Side-chain replacements in a minibinder against a bacterial cupin

How does a small helical protein hold on to a surface of prolines, aliphatic side chains and aspartates? The nonpolar groups need close-fitting cover, while the carboxylates and exposed backbone need polar partners wherever they lose water. This is the problem posed by a site on our target, a bacterial cupin type-2 domain-containing protein.

Target sequence: MATVRGVTVVGLGDVDPVPLPLDSWSRVLISSATVGDNQSCLGYSVFTPGMATDDLSHEVEELAYVVSGSGELRLEDGVVAITEGSAAFIAAEVWHTVANTGDDDLIMVFAFTSSDYPPTDHKPSRLIDDNG

Starting minibinder, 74 residues: GPPSMRRDPRIREAAQSYLRQNPDNPKEGLAGALLQMYNYYYNLGRYTEEEKKEIEKEADEFAEELKEEFKKEQ

Here is the predicted structure of the unmutated complex.
């Protein structure tokens, strides 16, 4: 981690992961812990095959970008596919489940308009029967 | 009081995965990971400083229990 004249660079090895089920994890790289006077935060998540998060609702909006892999956002009113190179905007308080429906890791960068990972409410994961 | 991390199967599963990937995990490594998981699920900012200290103590104790369970299963 390096800071020069208001520029801070944080690598994955500079922060500990938040372990998640199925060997999945997240790391918050830019936060009040690594910068201090930041207004937004940014992190990196790895969701292994078969992983689906809880249904989540954040107090602030989220930006996300799919670095690698594919999956879907499961919402109250539908499902949206996400693939490598796509970005997602998730409005504040919108309930969403992130699901890795592929055979490879789903790697995502995420950002919030708060200095740290925001207060987040949890419900059980949204399950989708893909055999219709 | 604050929910016990011992009763959360999501935290237990993630901790067991963490131990499989880091079999020589230092005590502080697993306890720190448990606190990060707790914050993810329960938002540590909702609790008083006294409650946070209790949660930190539970993380230390639970980390030791999980390490012992992991060794017995080897």
């Amino acid at each position: 981690m390096a800071t020069v004249r208001g520029v801070t660079v944080v690598g994955l090895g500079d922060v500990d992961p938040v372990p998640l089920p199925l060997d999945s994890w997240s790391r918050v790289l830019i936060s009040s812990a690594t910068v201090g006077d930041n207004q937004s935060c940014l992190g990196y998540s790895v969701f292994t095959p078969g992983m689906a998060t809880d249904d989540l609702s954040h107090e602030v909006e989220e930006l996300a970008y799919v670095v690698s892999g594919s999956g879907e956002l499961r919402l109250e009113d539908g499902v949206v596919a996400i693939t490598e190179g796509s970005a997602a905007f998730i409005a504040a308080e919108v309930w969403h489940t992130v699901a890795n429906t592929g055979d490879d890791d789903l790697i995502m960068v995420f950002a919030f308009t708060s200095s740290d990972y925001p207060p987040t409410d949890h419900k059980p994961s949204r399950l989708i029967d893909d055999n219709g | 009081g604050p929910p016990s991390m011992r009763r959360d199967p999501r935290i237990r599963e993630a901790a067991q995965s963490y131990l499989r990937q880091n079999p020589d995990n230092p005590k502080e490594g697993l306890a720190g990971a448990l606190l990060q998981m707790y914050n993810y699920y329960y938002n540590l900012g909702r609790y008083t400083e006294e409650e946070k200290k209790e949660i930190e103590k539970e993380a230390d104790e639970f980390a030791e229990e999980l390490k012992e369970e992991f060794k017995k299963e080897q």

Structures and outcomes alike are computed here, so each verdict comes from scoring a model, with nothing measured at the bench. Every replacement is in the binder, and each design is compared with its parent, the best design up to that point.

1. Problem: Tyr18, in the binder's first helix, rests against target Pro19. What does Tyr18→Leu do? Solution: Predicted binding is greatly reduced, and the binder has no reliable placement. Aromatic faces stack well on proline rings, and a branched leucine probably cannot reproduce that fit.

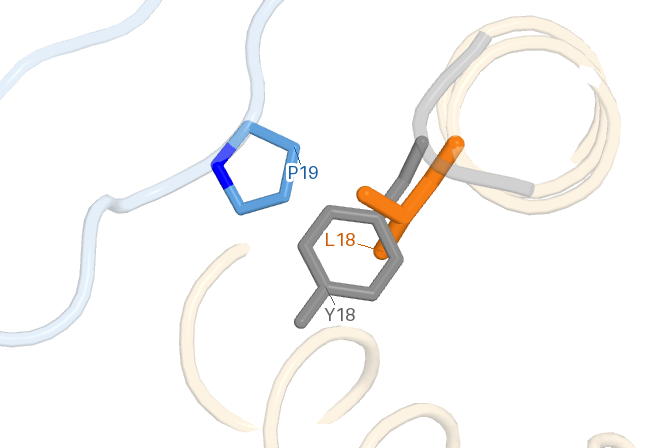
Tyr18→Leu beside target Pro19, with the old side chain in gray, the new one in orange and the target in blue. Throughout, dashed lines are the polar contacts of just the one model drawn; the text follows the consensus of the predictions, so the two can differ.

2. Problem: Ala14 in the first helix touches target Pro19 and Leu20, and Met37 in the second also meets Pro19. How does Ala14→Ser + Met37→Phe fare? Solution: It scores far below the parent, with no dependable complex. Added polarity or a rigid ring may disturb the packing around the proline, but the two effects cannot be separated.

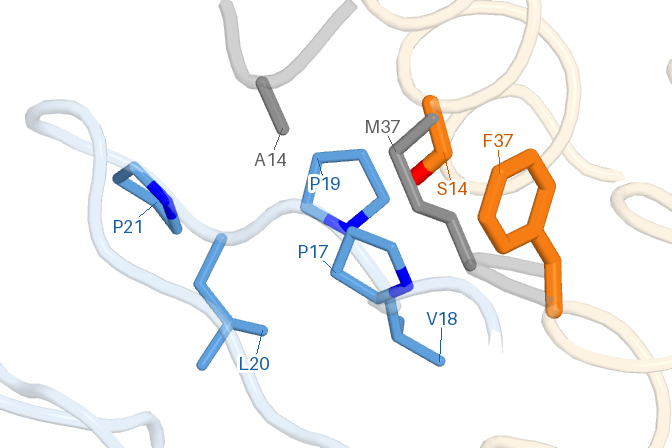
Ala14→Ser + Met37→Phe with the target stretch from Pro17 to Pro21.

3. Problem: Binder Arg10 forms a salt bridge with target Asp54, and Ala14 lies on target Pro19 and Leu20. What follows from Arg10→Ala + Ala14→Ser? Solution: The pair is predicted to weaken binding. Ala10 only grazes target Pro21 and Asp54, and Ser14 keeps Leu20 alone. Binder Tyr40 loses target His122, which now hydrogen-bonds to binder Asp8, and that acid sits close to target Asp54. Trading attraction for repulsion plausibly contributes, though neither replacement is isolated.

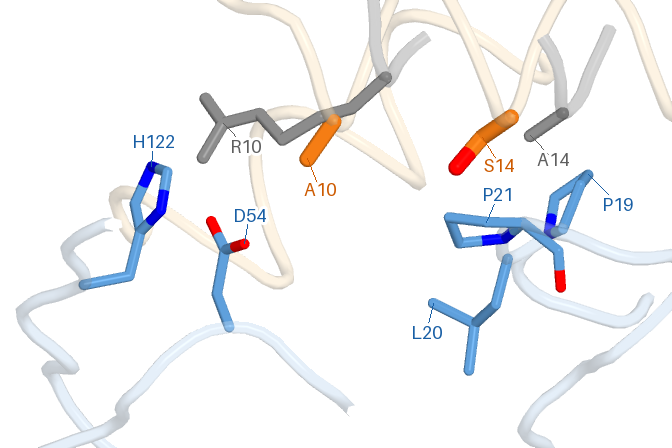
Arg10→Ala + Ala14→Ser with target Pro19, Leu20, Pro21, Asp54 and His122.

4. Problem: Binder Glu13 brushes target Pro21 and Leu22, next to Ala14 on target Pro19 and Leu20. What is the effect of Glu13→Phe + Ala14→Phe? Solution: The design is far inferior by the score, and its position on the target is uncertain. Two rings may need more room than this face of the helix has.

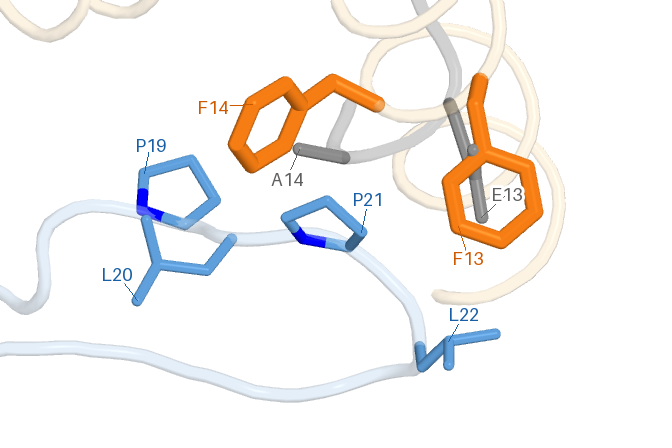
Glu13→Phe + Ala14→Phe with target Pro19, Leu20, Pro21 and Leu22.

5. Problem: Suppose only Glu13 changes, with its light touch on target Pro21 and Leu22. Where does Glu13→Tyr rank? Solution: It scores far below the parent and yields no trustworthy arrangement. The glutamate's sparse contacts do not explain so large a loss, which warns us that a peripheral residue can still be sensitive.

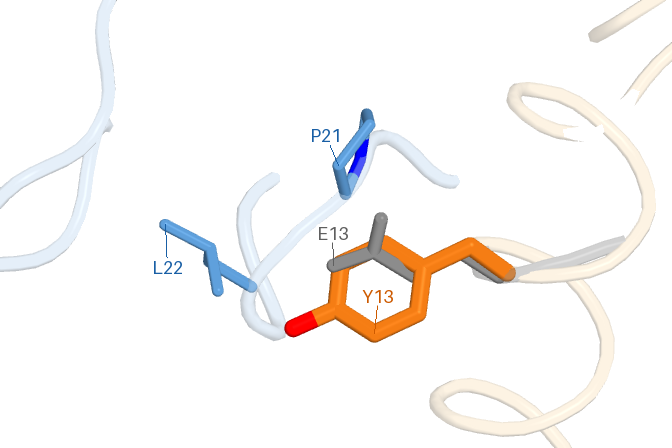
Glu13→Tyr, overlaid on the parent's pose, near target Pro21 and Leu22.

6. Problem: Return to Arg10, paired with target Asp54, and Ala14, against target Pro19 and Leu20. What about Arg10→Leu + Ala14→Trp? Solution: This is expected to reduce affinity sharply, and no convincing complex emerges. Leucine cannot form the salt bridge, and tryptophan probably overfills the space of a methyl group; either could be responsible.

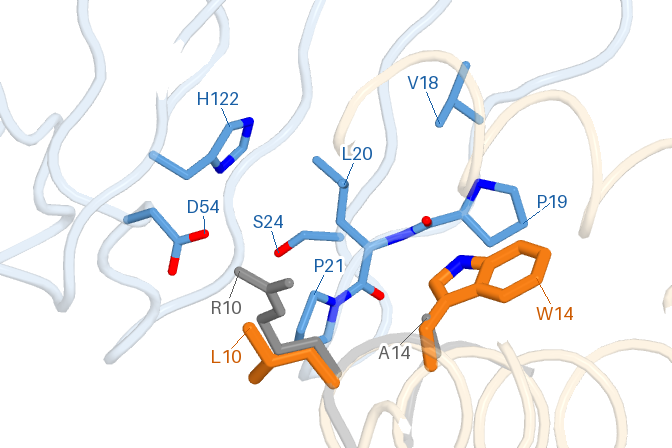
Arg10→Leu + Ala14→Trp, overlaid on the parent's pose, among target residues including Pro19, Leu20, Asp54 and His122.

7. Problem: Tyr40, in the second helix, lies against target Leu20, Tyr117 and His122, and its backbone hydrogen-bonds to that histidine. What happens with Tyr40→Ala? Solution: Predicted binding falls steeply, and the binder can no longer be placed with confidence. Alanine has the same backbone groups, so the likely loss is the ring that spans separate segments of the target. The starting design remains the parent.

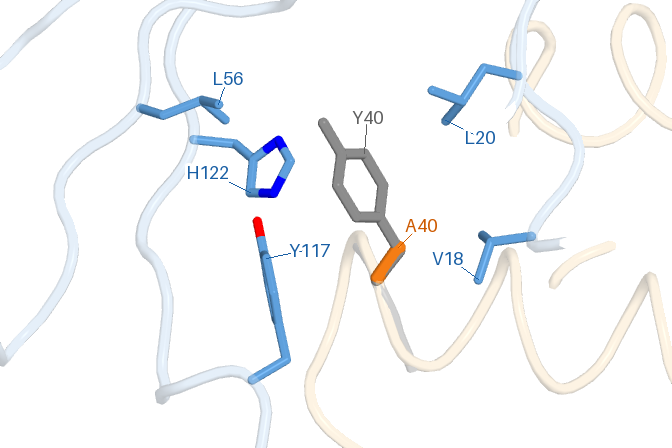
Tyr40→Ala, overlaid on the parent's pose, with target Val18, Leu20, Leu56, Tyr117 and His122.

8. Problem: Gln36, also in the second helix, touches target Val18. How does Gln36→Arg compare? Solution: Predicted binding is greatly improved. Arg36 runs along target Asp16, Pro17 and Val18 and hydrogen-bonds to the Pro17 backbone, while binder Glu13 gains a hydrogen bond to the backbone of target Leu22. A long chain ending in a positive hydrogen-bond donor appears well matched to this acidic loop. Arg36 is carried forward.

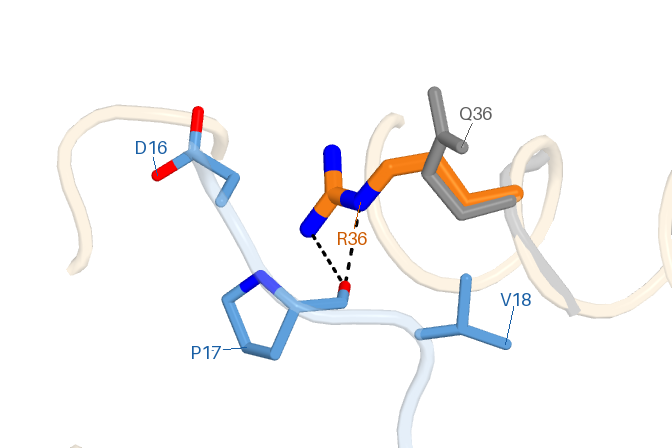
Gln36→Arg with target Asp16, Pro17 and Val18.

9. Problem: In this parent, Ala14 contacts target Pro19, Leu20 and Pro21. What does Ala14→Thr bring? Solution: The design scores above the parent. Thr14 keeps target Pro19 and Leu20, although binder Glu13 gives up its contact with target Pro21 and its bond to Leu22. A modestly larger side chain may fit more snugly, but the contacts alone do not show why. Thr14 joins Arg36 in the parent.

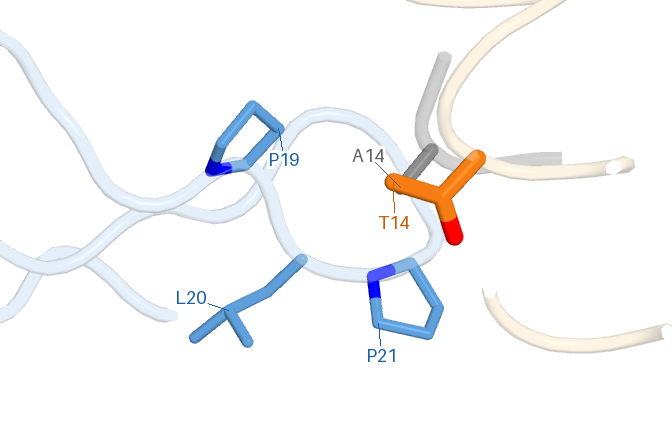
Ala14→Thr with target Pro19, Leu20 and Pro21.

10. Problem: Leu44, in the loop after the second helix, makes no lasting contact with the target. Does Leu44→Ile matter? Solution: Predicted binding is essentially unchanged. Isoleucine also stays clear of the target, so exchanging these isomers probably leaves the interface as it is. Leu44 stays.

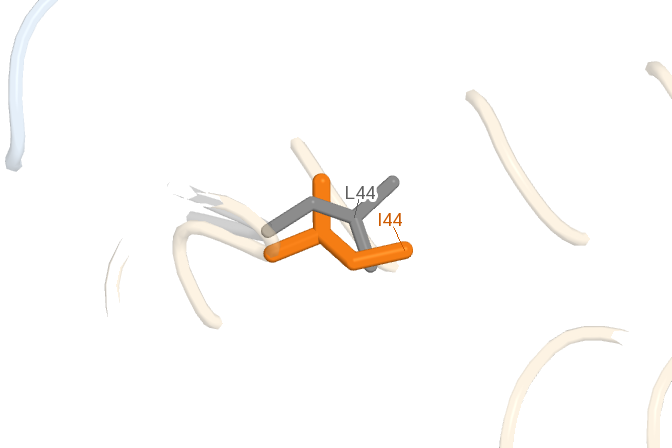
Leu44→Ile, with no target residue near enough to be drawn.

11. Problem: Arg10 pairs with target Asp54, while Arg36 lines target Asp16 to Val18, bonds to the Pro17 backbone and here forms a salt bridge with Asp16. What comes of Arg10→His + Arg36→Ile? Solution: The pair is predicted to weaken binding severely, leaving no well-defined complex. Removing two long cations that face aspartates is a likely cause, with the share of each unknown.

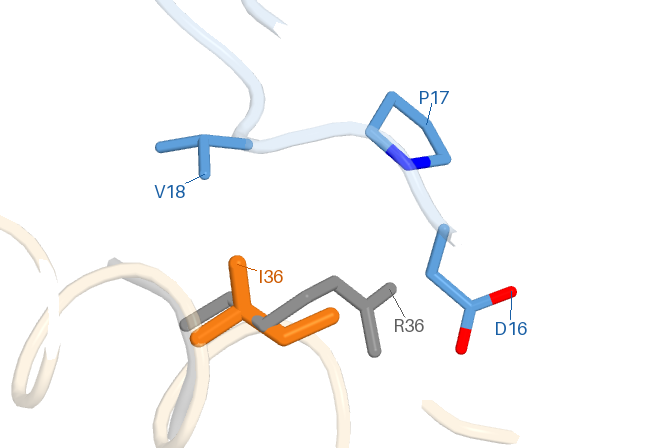
Arg36→Ile with target Asp16, Pro17 and Val18.

12. Problem: Tyr41, late in the second helix, leans on target His122. How does Tyr41→Gln turn out? Solution: By the score it is far inferior. Gln41 still touches the histidine and even adds a hydrogen bond to it. A broad aromatic surface seems to be worth more here than a bond that must compete with water.

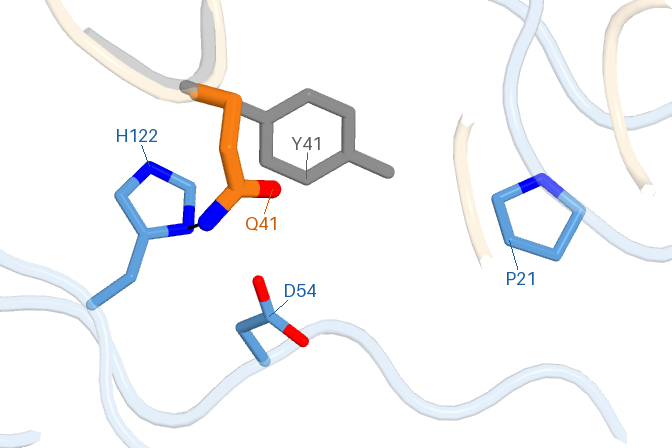
Tyr41→Gln with target Pro21, Asp54 and His122.

13. Problem: Thr14 sits on target Pro19 and Leu20. What if Thr14→Val exchanges its hydroxyl for a methyl group? Solution: Predicted binding is reduced, although Val14 keeps both contacts and also reaches target Pro21. The two residues are nearly alike in shape, so the hydroxyl presumably suits this spot better, but no hydrogen bond to the target accounts for it.

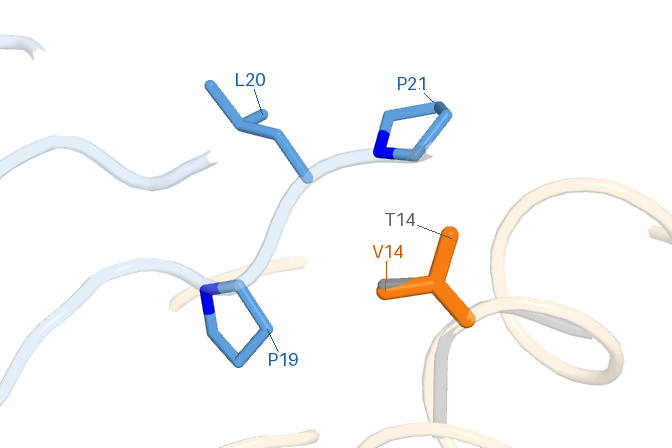
Thr14→Val with target Pro19, Leu20 and Pro21.

14. Problem: Asn25 and Gly45 lie in binder loops, neither in steady contact with the target. What should we expect of Asn25→Leu + Gly45→Ser? Solution: Together they are predicted to strengthen binding. Leu25 stays off the target, Ser45 just skims target Pro119, and binder Arg36 loses its salt bridge to target Asp16. These contacts do not explain the gain; an effect on loop shape is possible. Both replacements are carried forward, with neither credited alone.

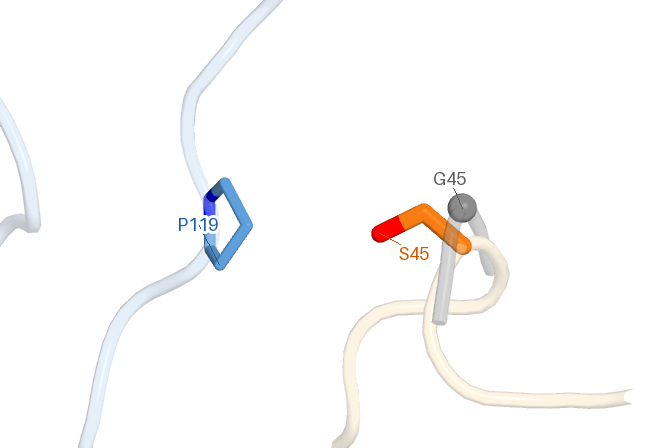
Gly45→Ser near target Pro119.

15. Problem: Gln21, in the first helix, touches target Asp23 and hydrogen-bonds to it. What does Gln21→Arg change? Solution: The design scores about level with the parent. Arg21 keeps the contact and forms a salt bridge, but the cost of desolvating and ordering a longer, charged chain may cancel the benefit. Gln21 is retained.

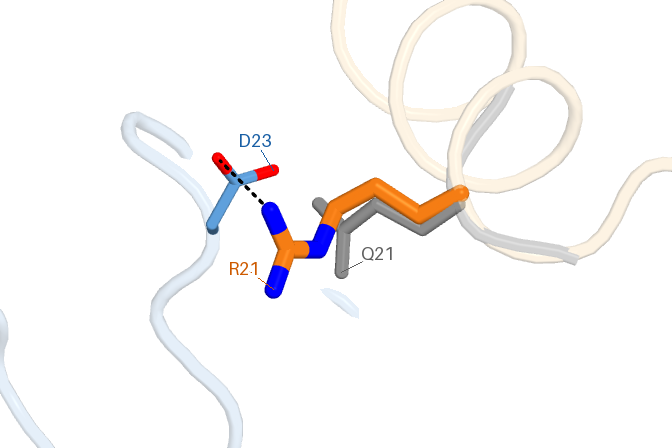
Gln21→Arg with target Asp23.

16. Problem: Binder Ser45 has only a glancing contact with target Pro119. How does Ser45→Asn perform? Solution: Expected affinity is about the same. Asn45 has no persistent target partner, which suggests that the serine's touch on the proline contributes little. The parent keeps Ser45.

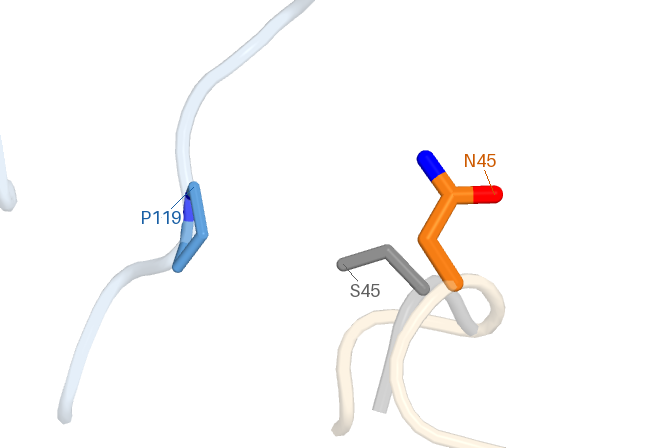
Ser45→Asn near target Pro119.

17. Problem: Thr14 meets target Pro19 and Leu20, and Arg36 follows target Asp16 to Val18 while bonding to the Pro17 backbone. Where does Thr14→Val + Arg36→Met land? Solution: It scores below the parent. Val14 adds target Pro21, Met36 covers the same residues as arginine without the hydrogen bond, and binder Tyr40 loses its contact with target Val18. Valine alone is unfavorable in design 13, so we cannot pin this loss on methionine.

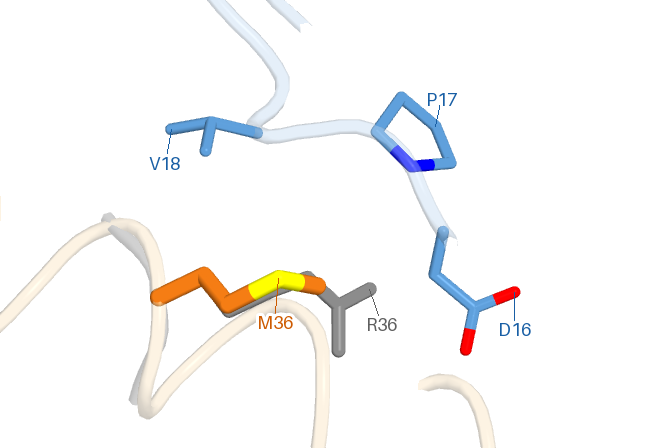
Arg36→Met with target Asp16, Pro17 and Val18.

18. Problem: Arg36 lies along target Asp16 to Val18, and Tyr40 spans target Val18, Leu20, Tyr117 and His122. What results from Arg36→Glu + Tyr40→Glu? Solution: Predicted binding is drastically reduced, and no credible placement remains. One carboxylate would face an aspartate and the other would replace a ring on a largely nonpolar patch, so both are plausible liabilities.

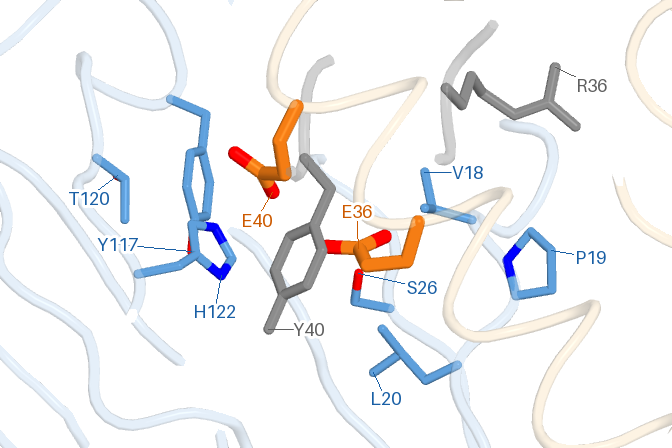
Arg36→Glu + Tyr40→Glu among target residues including Val18, Leu20, Tyr117 and His122.

19. Problem: Thr14 rests on target Pro19 and Leu20, while Asn43 in the binder's loop touches target Pro119 and hydrogen-bonds to the Thr120 backbone. What does Thr14→Arg + Asn43→Tyr do? Solution: It is expected to reduce affinity greatly. Arg14 contacts target Pro19 to Pro21, and Tyr43 covers target Pro118 and Pro119 without the backbone bond. Binder Arg36 regains its salt bridge, but binder Arg10, Ser17 and Arg46 lose their polar links to target Asp54, Asp23 and Asp121, respectively. The combined bulk probably shifts the binder out of register.

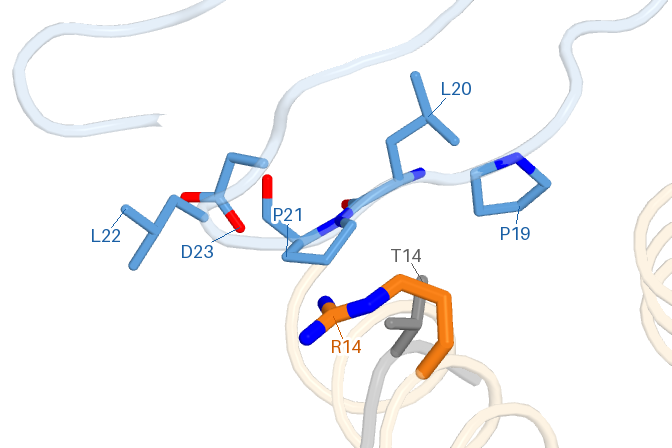
Thr14→Arg with the target stretch from Pro19 to Asp23.

The best of the series is design 14, which carries Ala14→Thr + Asn25→Leu + Gln36→Arg + Gly45→Ser. It scores far above the starting design, and its interface is predicted with confidence.

Its sequence: GPPSMRRDPRIRETAQSYLRQNPDLPKEGLAGALLRMYNYYYNLSRYTEEEKKEIEKEADEFAEELKEEFKKEQ

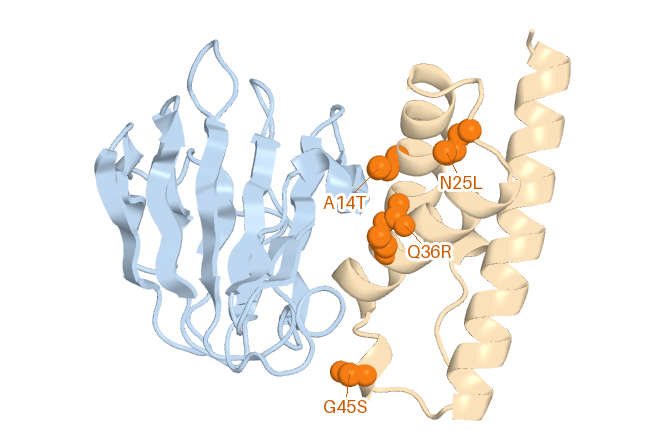
The whole final complex, with the target in pale blue, the binder in pale orange and the side chains that differ from the start as orange spheres.

What, then, does this target want? The predictions favor a close-fitting core around target Pro19 and Leu20, built from binder Thr14, Tyr18, Ala33, Met37 and Tyr40, with Tyr40 and Tyr41 also covering target His122. Positions 18, 40 and 41 each do much better with tyrosine than with the nonaromatic residue tried there. Position 14 favors a compact side chain, with threonine ahead of both alanine and valine.

Around that core, the models favor hydrogen-bond donors and positive charges. Arg36, against target Asp16 and the Pro17 backbone, has the clearest support. Binder Arg10 and Arg46 pair with target Asp54 and Asp121, binder Ser17 and Gln21 meet target Asp23, and binder Asn43 holds the backbone of target Thr120, although their separate contributions are not established. Arginine serves about as well as glutamine at position 21. In the binder's loops, Leu25 and Ser45 are favored as a pair, and positions 44 and 45 tolerate conservative replacements.

The predictions argue against removing the interface tyrosines or putting an aromatic ring at position 13. On the weaker evidence of paired replacements, they also argue against bulk at position 14, acids at positions 36 and 40, and giving up Arg10. An added contact or hydrogen bond does not by itself improve predicted binding, so each must be weighed against the fit it replaces.